Student: A phenylalanine in one of the target's loops sits among several side chains of this minibinder. The target is a probable molybdenum cofactor guanylyltransferase from Fusobacterium.

Target sequence: MSRGVLILAGGKGSRMGYCQKGELLYNNSTFLDIIIENFRDEKIYISTKKEYCTDREVQYIYDTNVEYTPFEAIFNALDRCSEETLFIIGCDMPFITREIFLKLLEYLKNYSGVILYDENNLTYPLSAIYTKKLLPILEKMREKKNYKLKDIFENKNCLKLSMKDLEISKNYFININTFEDYEKYIK

Starting binder: MSQELALRVILLVAEAIDQKAYQTEEGLEAVKERVFEVLKENGGSDEDVEFAHNFIDVKFSNFKERDAQ

Predicted complex (target, then binder):
């Protein structure tokens, strides 16, 4: 089964641009470097608008849209990458690991996508498996101007898995997306 | 664990990696002890400590393997 990891590292807001603009440097490492190392044994794509990340063993997917959005980045990656299956993650989740990806792969079978939900029924679409089978669904959503990632997984061909049943800690999905928090602890 | 504590943990681990603490058992134990102190002083649970220590173990193993190649 062809598979890869897609890291969403583009955007203008603090969440995505935070990773691009600052690539929060502490000594010689960034959150992006931490995430890349978590998946060192996988084929890695980075979705971005700029090419000023350091030379890494990854492939870049450049987003030519005027507005970078996760929806369009995911669509473009599924359309352009050779791999049928992508684990798609945000660049602000430094604890996410390859073991989570492998666990979700165990359940993928012929589903179009696999996503986790927590005890509050919150789903994690930027820590989920997407396949090329989703492209027609994404096209329909785009036609209706629906860009909500969670709605992708409301399709009956997608599998939702309980984090509690799989004994997966919510700590894996903590994102660090506010620059204010970062400055508080750096200074 | 909170986003605040997660940030502190990540910063400690990143600093340890930059200083190549993964090359020795003493380095591994030192970062684990420091992370334990930060978590317990700031309301972290025993589960948070276990999670963070496992993260350090995996991270250090990966960097050690990378340097060996």
């Amino acid at each position: 089964m062809s598979r890869g990891v897609l890291i969403l590292a583009g955007g203008k807001g603090s969440r995505m641009g935070y990773c691009q603009k600052g690539e929060l440097l502490y000594n010689n490492s960034t959150f992006l470097d931490i995430i890349i190392e978590n998946f060192r044994d996988e084929k890695i794509y980075i979705s971005t608008k700029k090419e000023y990340c350091t030379d890494r063993e990854v492939q870049y997917i450049y987003d030519t849209n005027v507005e970078y959005t996760p929806f369009e980045a995911i669509f473009n990656a599924l359309d352009r990458c050779s791999e049928e299956t992508l684990f798609i993650i945000g660049c602000d989740m430094p604890f996410i690991t390859r073991e989570i990806f492998l666990k979700l792969l165990e359940y993928l079978k012929n589903y179009s996508g696999v996503i986790l939900y927590d005890e509050n029924n919150l789903t994690y679409p930027l820590s989920a498996i997407y396949t090329k089978k989703l492209l027609p669904i994404l096209e329909k959503m785009r036609e209706k101007k629906n860009y909500k990632l969670k709605d992708i997984f409301e399709n009956k061909n997608c599998l939702k898995l309980s984090m509690k049943d799989l004994e997966i800690s919510k700590n894996y999905f903590i994102n660090i997306n506010t620059f204010e928090d970062y400055e508080k602890y750096i200074k | 664990m909170s986003q605040e504590l997660a940030l502190r943990v990540i910063l400690l681990v990143a600093e340890a990696i930059d200083q190549k603490a993964y090359q020795t058992e003493e380095g591994l134990e030192a970062v684990k002890e420091r992370v334990f102190e930060v978590l317990k002083e700031n309301g972290g649970s025993d589960e948070d400590v276990e999670f963070a220590h496992n993260f350090i173990d995996v991270k250090f193993s990966n960097f050690k393997e990378r340097d060996a190649q």

How does the binder meet that ring?

Tutor: That is target F95, touched by A6 and I10 from binder helix 1 and by F51 and F55 from helix 3. Every structure and outcome here comes from computation, not from measurement. Each round tests a substitution against the baseline, the best design so far.

Student: Up, down or flat: binding after Q3F?

Tutor: Far down, by prediction. Binder Q3, in helix 1, hydrogen-bonds to the backbone of target N175. Phenylalanine cannot make that bond and lies against target I176, D181 and Y185, while binder E4 and R8 lose hold of Y185. The new packing seems a poor exchange.

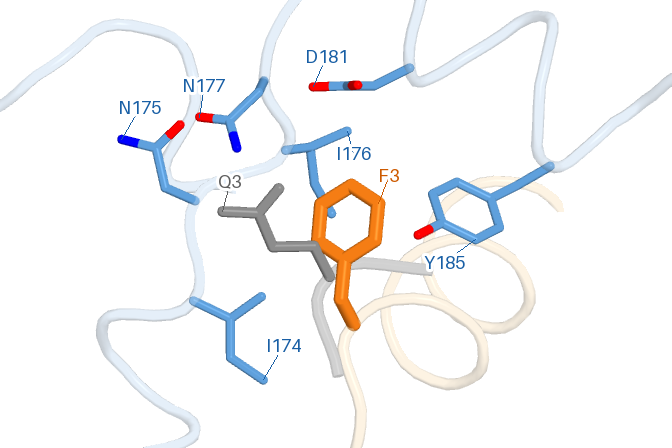
Q3F, with the old side chain gray, the new one orange, and target residues including N175, I176 and Y185 blue. Each close-up shows one of several predicted models, with close polar atoms joined by dashes; the text follows the consensus of the predictions, so the two can differ.

Student: Does A6I make it bind better?

Tutor: No, predicted binding is far worse. Binder A6 nestles against target F95 and I174. With isoleucine the binder cannot be placed reliably, which suggests too little room for a branched side chain.

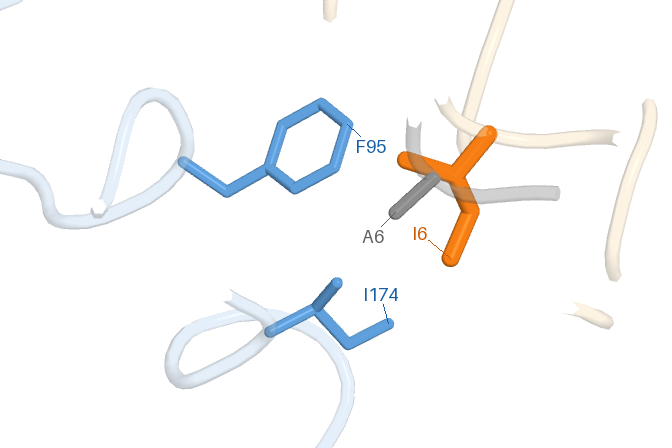
A6I beside target F95 and I174.

Student: Suppose I'm considering ordering F51H. Is it better or worse than the baseline?

Tutor: Much worse, as modelled. Binder F51 rests on target F95, S169, N171 and Y172, and histidine leaves no dependable arrangement to inspect. Its smaller, more polar ring probably suits those aromatic neighbours poorly.

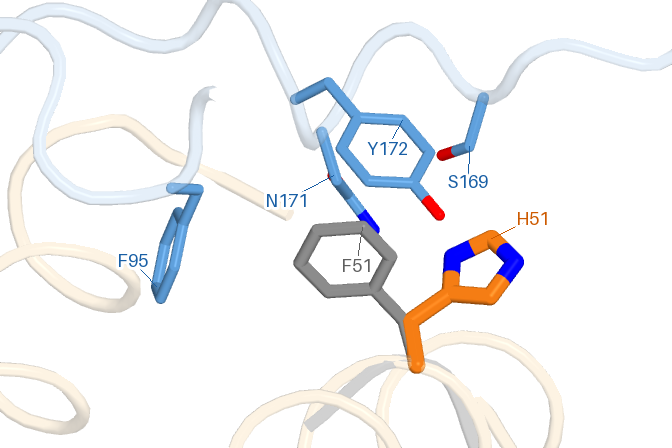
F51H, overlaid on the earlier pose, with target F95, S169, N171 and Y172.

Student: True or false: M1Q strengthens binding.

Tutor: False; predicted binding falls sharply. Binder M1, in the opening loop, hydrogen-bonds to target N171 through its backbone. Glutamine could do the same, yet the variant's placement is uncertain. That bond doesn't explain the loss.

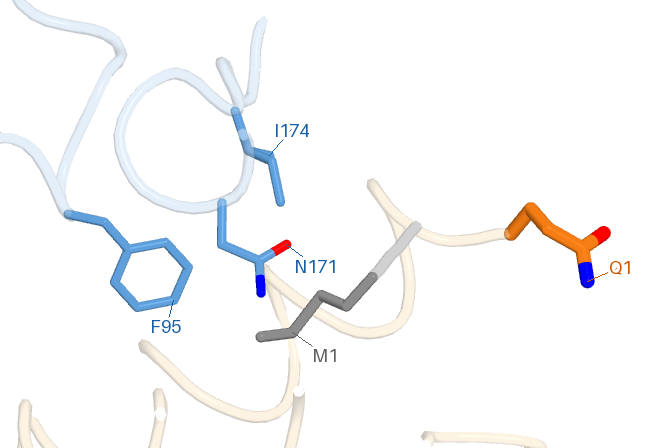
M1Q, overlaid on the earlier pose, with target F95, N171 and I174.

Student: Which way does binding move with A14I?

Tutor: Up, in the prediction, so A14I joins the baseline. In helix 1, alanine touches target Y26, whereas isoleucine reaches T30, F31 and I34 on a target helix, plausibly filling spare hydrophobic space. Elsewhere, binder K59 gains a salt bridge to target E37.

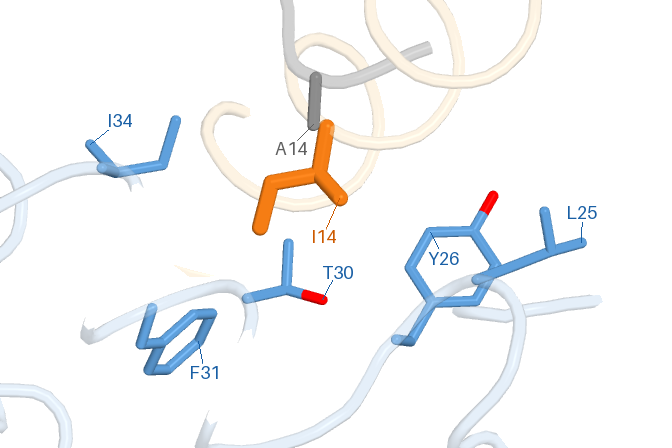
A14I among target Y26, T30, F31 and I34.

Student: Does V9L improve binding?

Tutor: No, it is predicted to bind worse. Either side chain touches target F95 from helix 1, but binder M1 loses its packing against target N171, and binder F51 leaves target S169. Leucine may nudge its neighbours out of position.

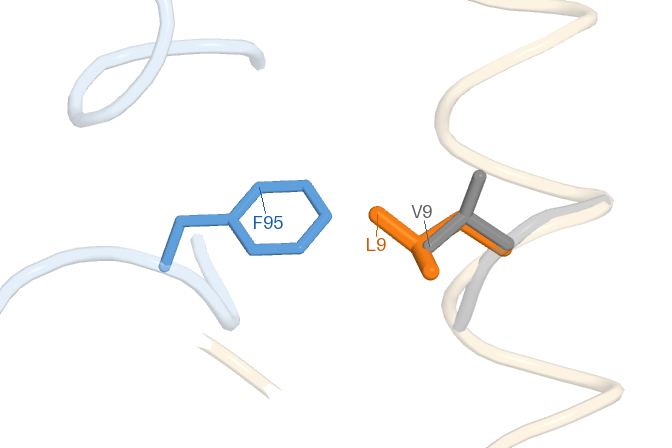
V9L next to target F95.

Student: Would L11E be a better or worse variant to order?

Tutor: Better; computed binding improves, and L11E is kept. The helix 1 leucine lies against target Y182 and Y185, while glutamate finds no consistent partner. However, binder I17 now meets target T30 and I34, and binder D18 hydrogen-bonds to T30. Releasing the tyrosines may let the helix settle better farther along.

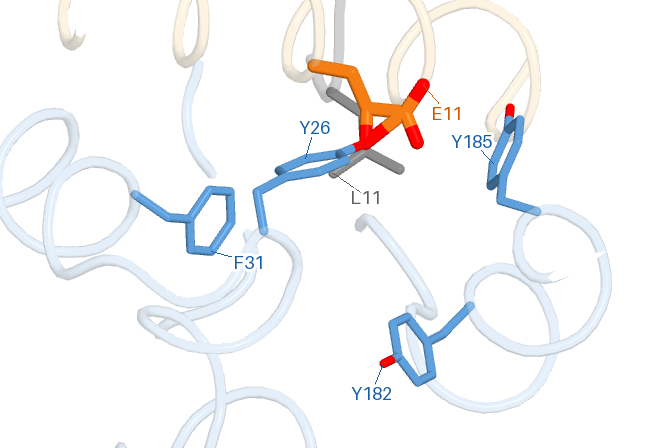
L11E with target Y26, F31, Y182 and Y185.

Student: True or false: I10M tightens binding.

Tutor: False; it is expected to be far weaker. Methionine touches the same target residues as isoleucine: F31, P94, F95 and I176. But binder I17 and D18 lose their new contacts, so the branched shape at position 10 may help seat the helix.

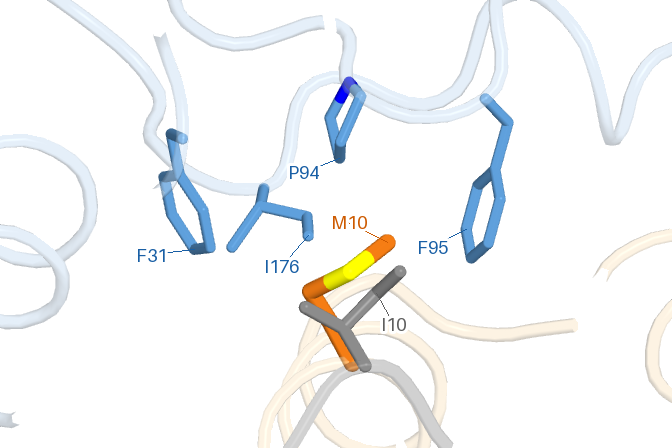
I10M amid target F31, P94, F95 and I176.

Student: And E11Q: up, down or flat?

Tutor: Flat, by prediction, so E11 stays. Glutamine just grazes target L25, where glutamate has no lasting contact. The negative charge appears dispensable.

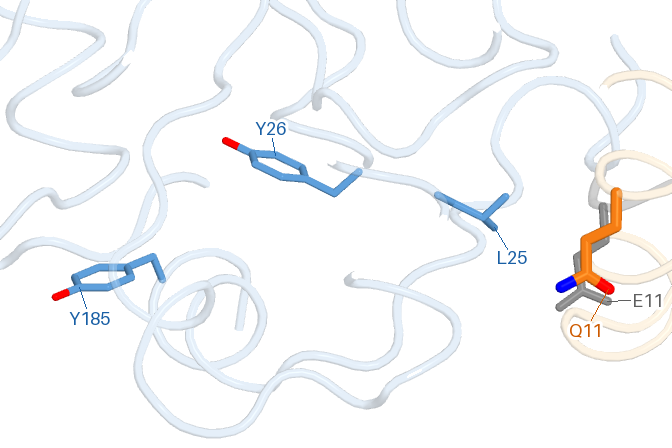
E11Q near target L25, Y26 and Y185.

Student: Does E11M help it bind?

Tutor: No, modelled binding drops. Unlike glutamate, methionine leans on target Y182, as the original leucine does. Both hydrophobic residues trail glutamate while glutamine matches it, suggesting that this position prefers a polar side chain.

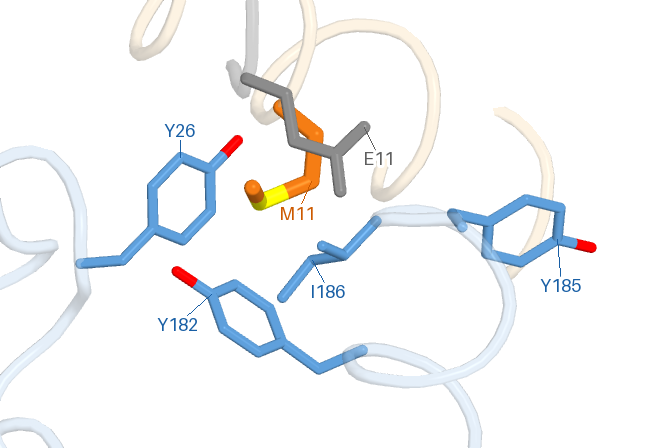
E11M with target Y26, Y182, Y185 and I186.

Student: If I order E4W, should I expect better or worse binding?

Tutor: Worse, the prediction says. In the baseline, binder E4 only brushes target Y185 from early in helix 1. Tryptophan presses against it, but binder I14 loses target T30, and binder I17 loses both T30 and I34. Bulk at one end may tilt the other end away.

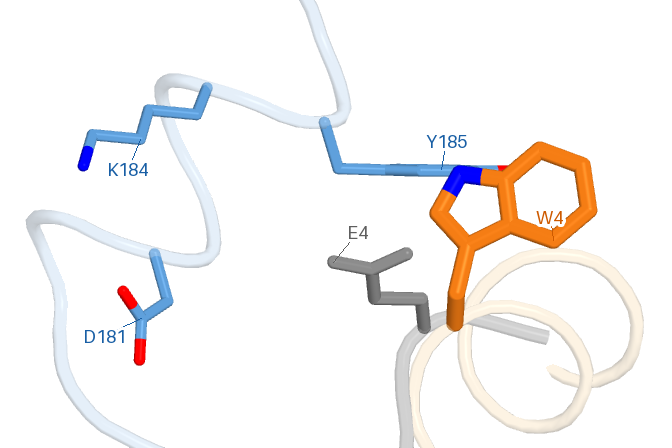
E4W beside target D181, K184 and Y185.

Student: True or false: F55P makes binding stronger.

Tutor: False; predicted binding is far weaker. Binder F55 spans target I34 and F95, and the proline variant yields no trustworthy complex. Proline removes the aromatic ring and a backbone hydrogen-bond donor, so it probably disrupts helix 3 as well as the packing.

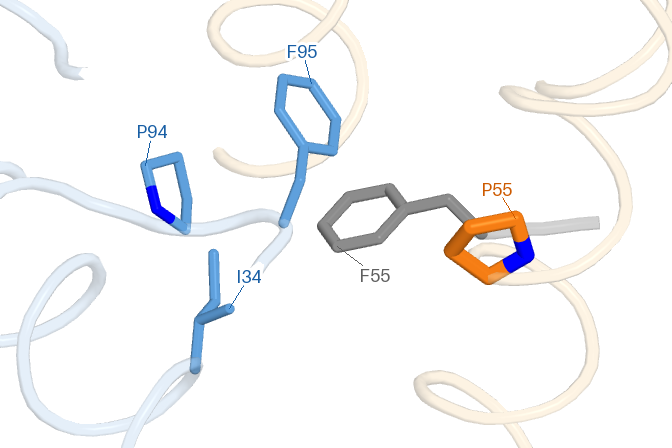
F55P with target I34, P94 and F95.

Student: Does binding rise, fall or hold with K59V?

Tutor: It is predicted to rise, and K59V enters the baseline. From helix 3, lysine touches target I34 and hydrogen-bonds to its backbone and to target N38. Valine keeps only the I34 packing, while binder R66 gains packing against target E37. A compact hydrophobic group may suit I34 better than a flexible, charged one, even at the cost of hydrogen bonds.

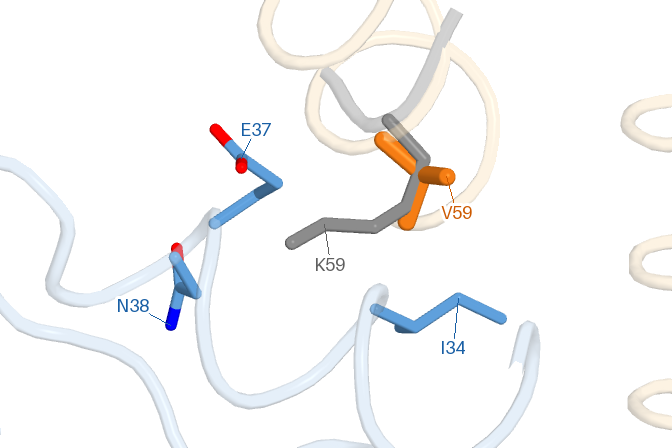
K59V near target I34, E37 and N38.

Student: Is binding any better with F55L?

Tutor: No, computed binding is worse. Leucine keeps target F95 but loses I34, and binder R66 loses its salt bridge to target D33. Bridging F95 and I34 seems to take phenylalanine's reach.

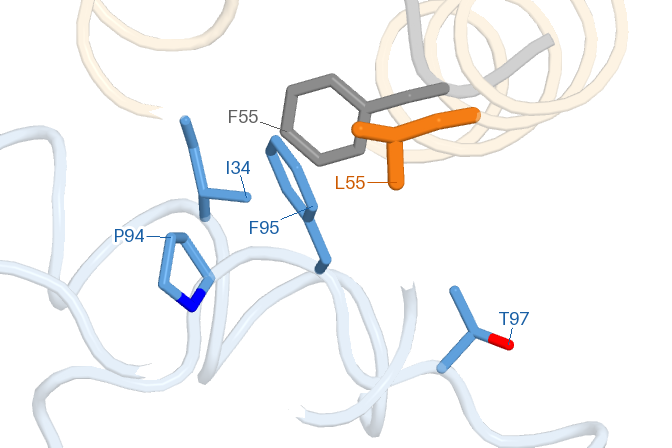
F55L among target I34, P94, F95 and T97.

Student: As a variant to order, is I14V better or worse?

Tutor: Neither; predicted binding is about the same, so I14 stays. Valine gives up target Y26 but keeps T30 and F31. Since alanine touches Y26 and does less well than isoleucine, reaching the target helix is probably what counts.

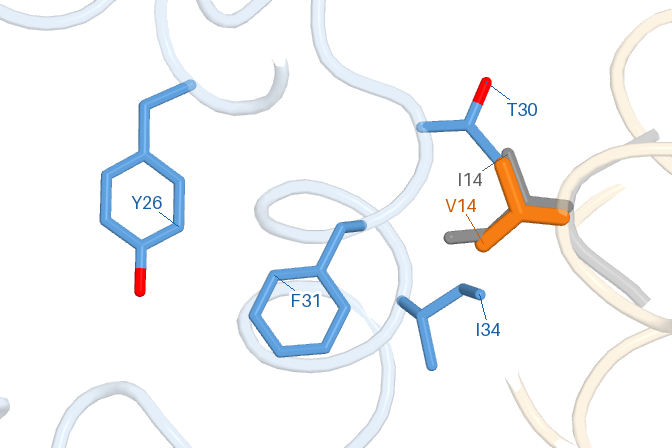
I14V with target Y26, T30, F31 and I34.

Student: Which design is best overall?

Tutor: A14I+L11E+K59V, which has a confidently modelled interface and is predicted to bind far better than the starting design.

Its sequence: MSQELALRVIELVIEAIDQKAYQTEEGLEAVKERVFEVLKENGGSDEDVEFAHNFIDVVFSNFKERDAQ

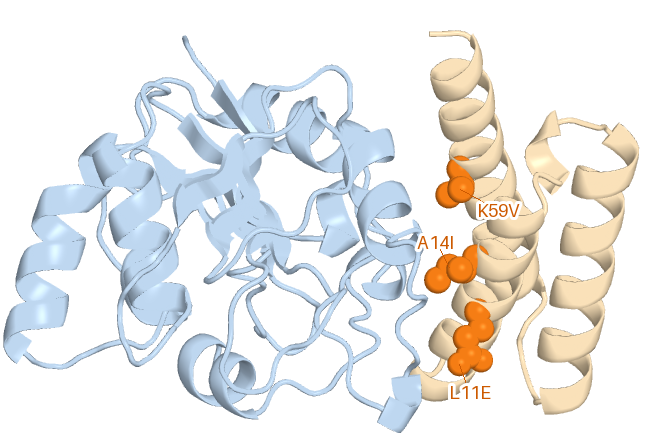
The final complex, with the target pale blue, the binder pale orange, and the side chains of A14I+L11E+K59V as orange spheres.

Student: So what does this target want from a binder?

Tutor: The predictions favor closely fitted hydrophobic cover over target F95 and the helix bearing T30, F31 and I34. Around F95, that means a small alanine at binder position 6, isoleucine at 10, valine over leucine at 9, and phenylalanines at 51 and 55. Along the target helix, they favor branched side chains: isoleucine or valine at binder position 14, and valine at 59. At the edges, they favor keeping binder M1, keeping Q3 with its hydrogen bond to the target backbone, and placing a polar residue at 11.

They disfavor crowding F95, shrinking the binder's two phenylalanines, and proline at 55. They also disfavor large hydrophobic residues at binder positions 3, 4 and 11, where packing toward target Y182 or Y185 comes with weaker predicted binding.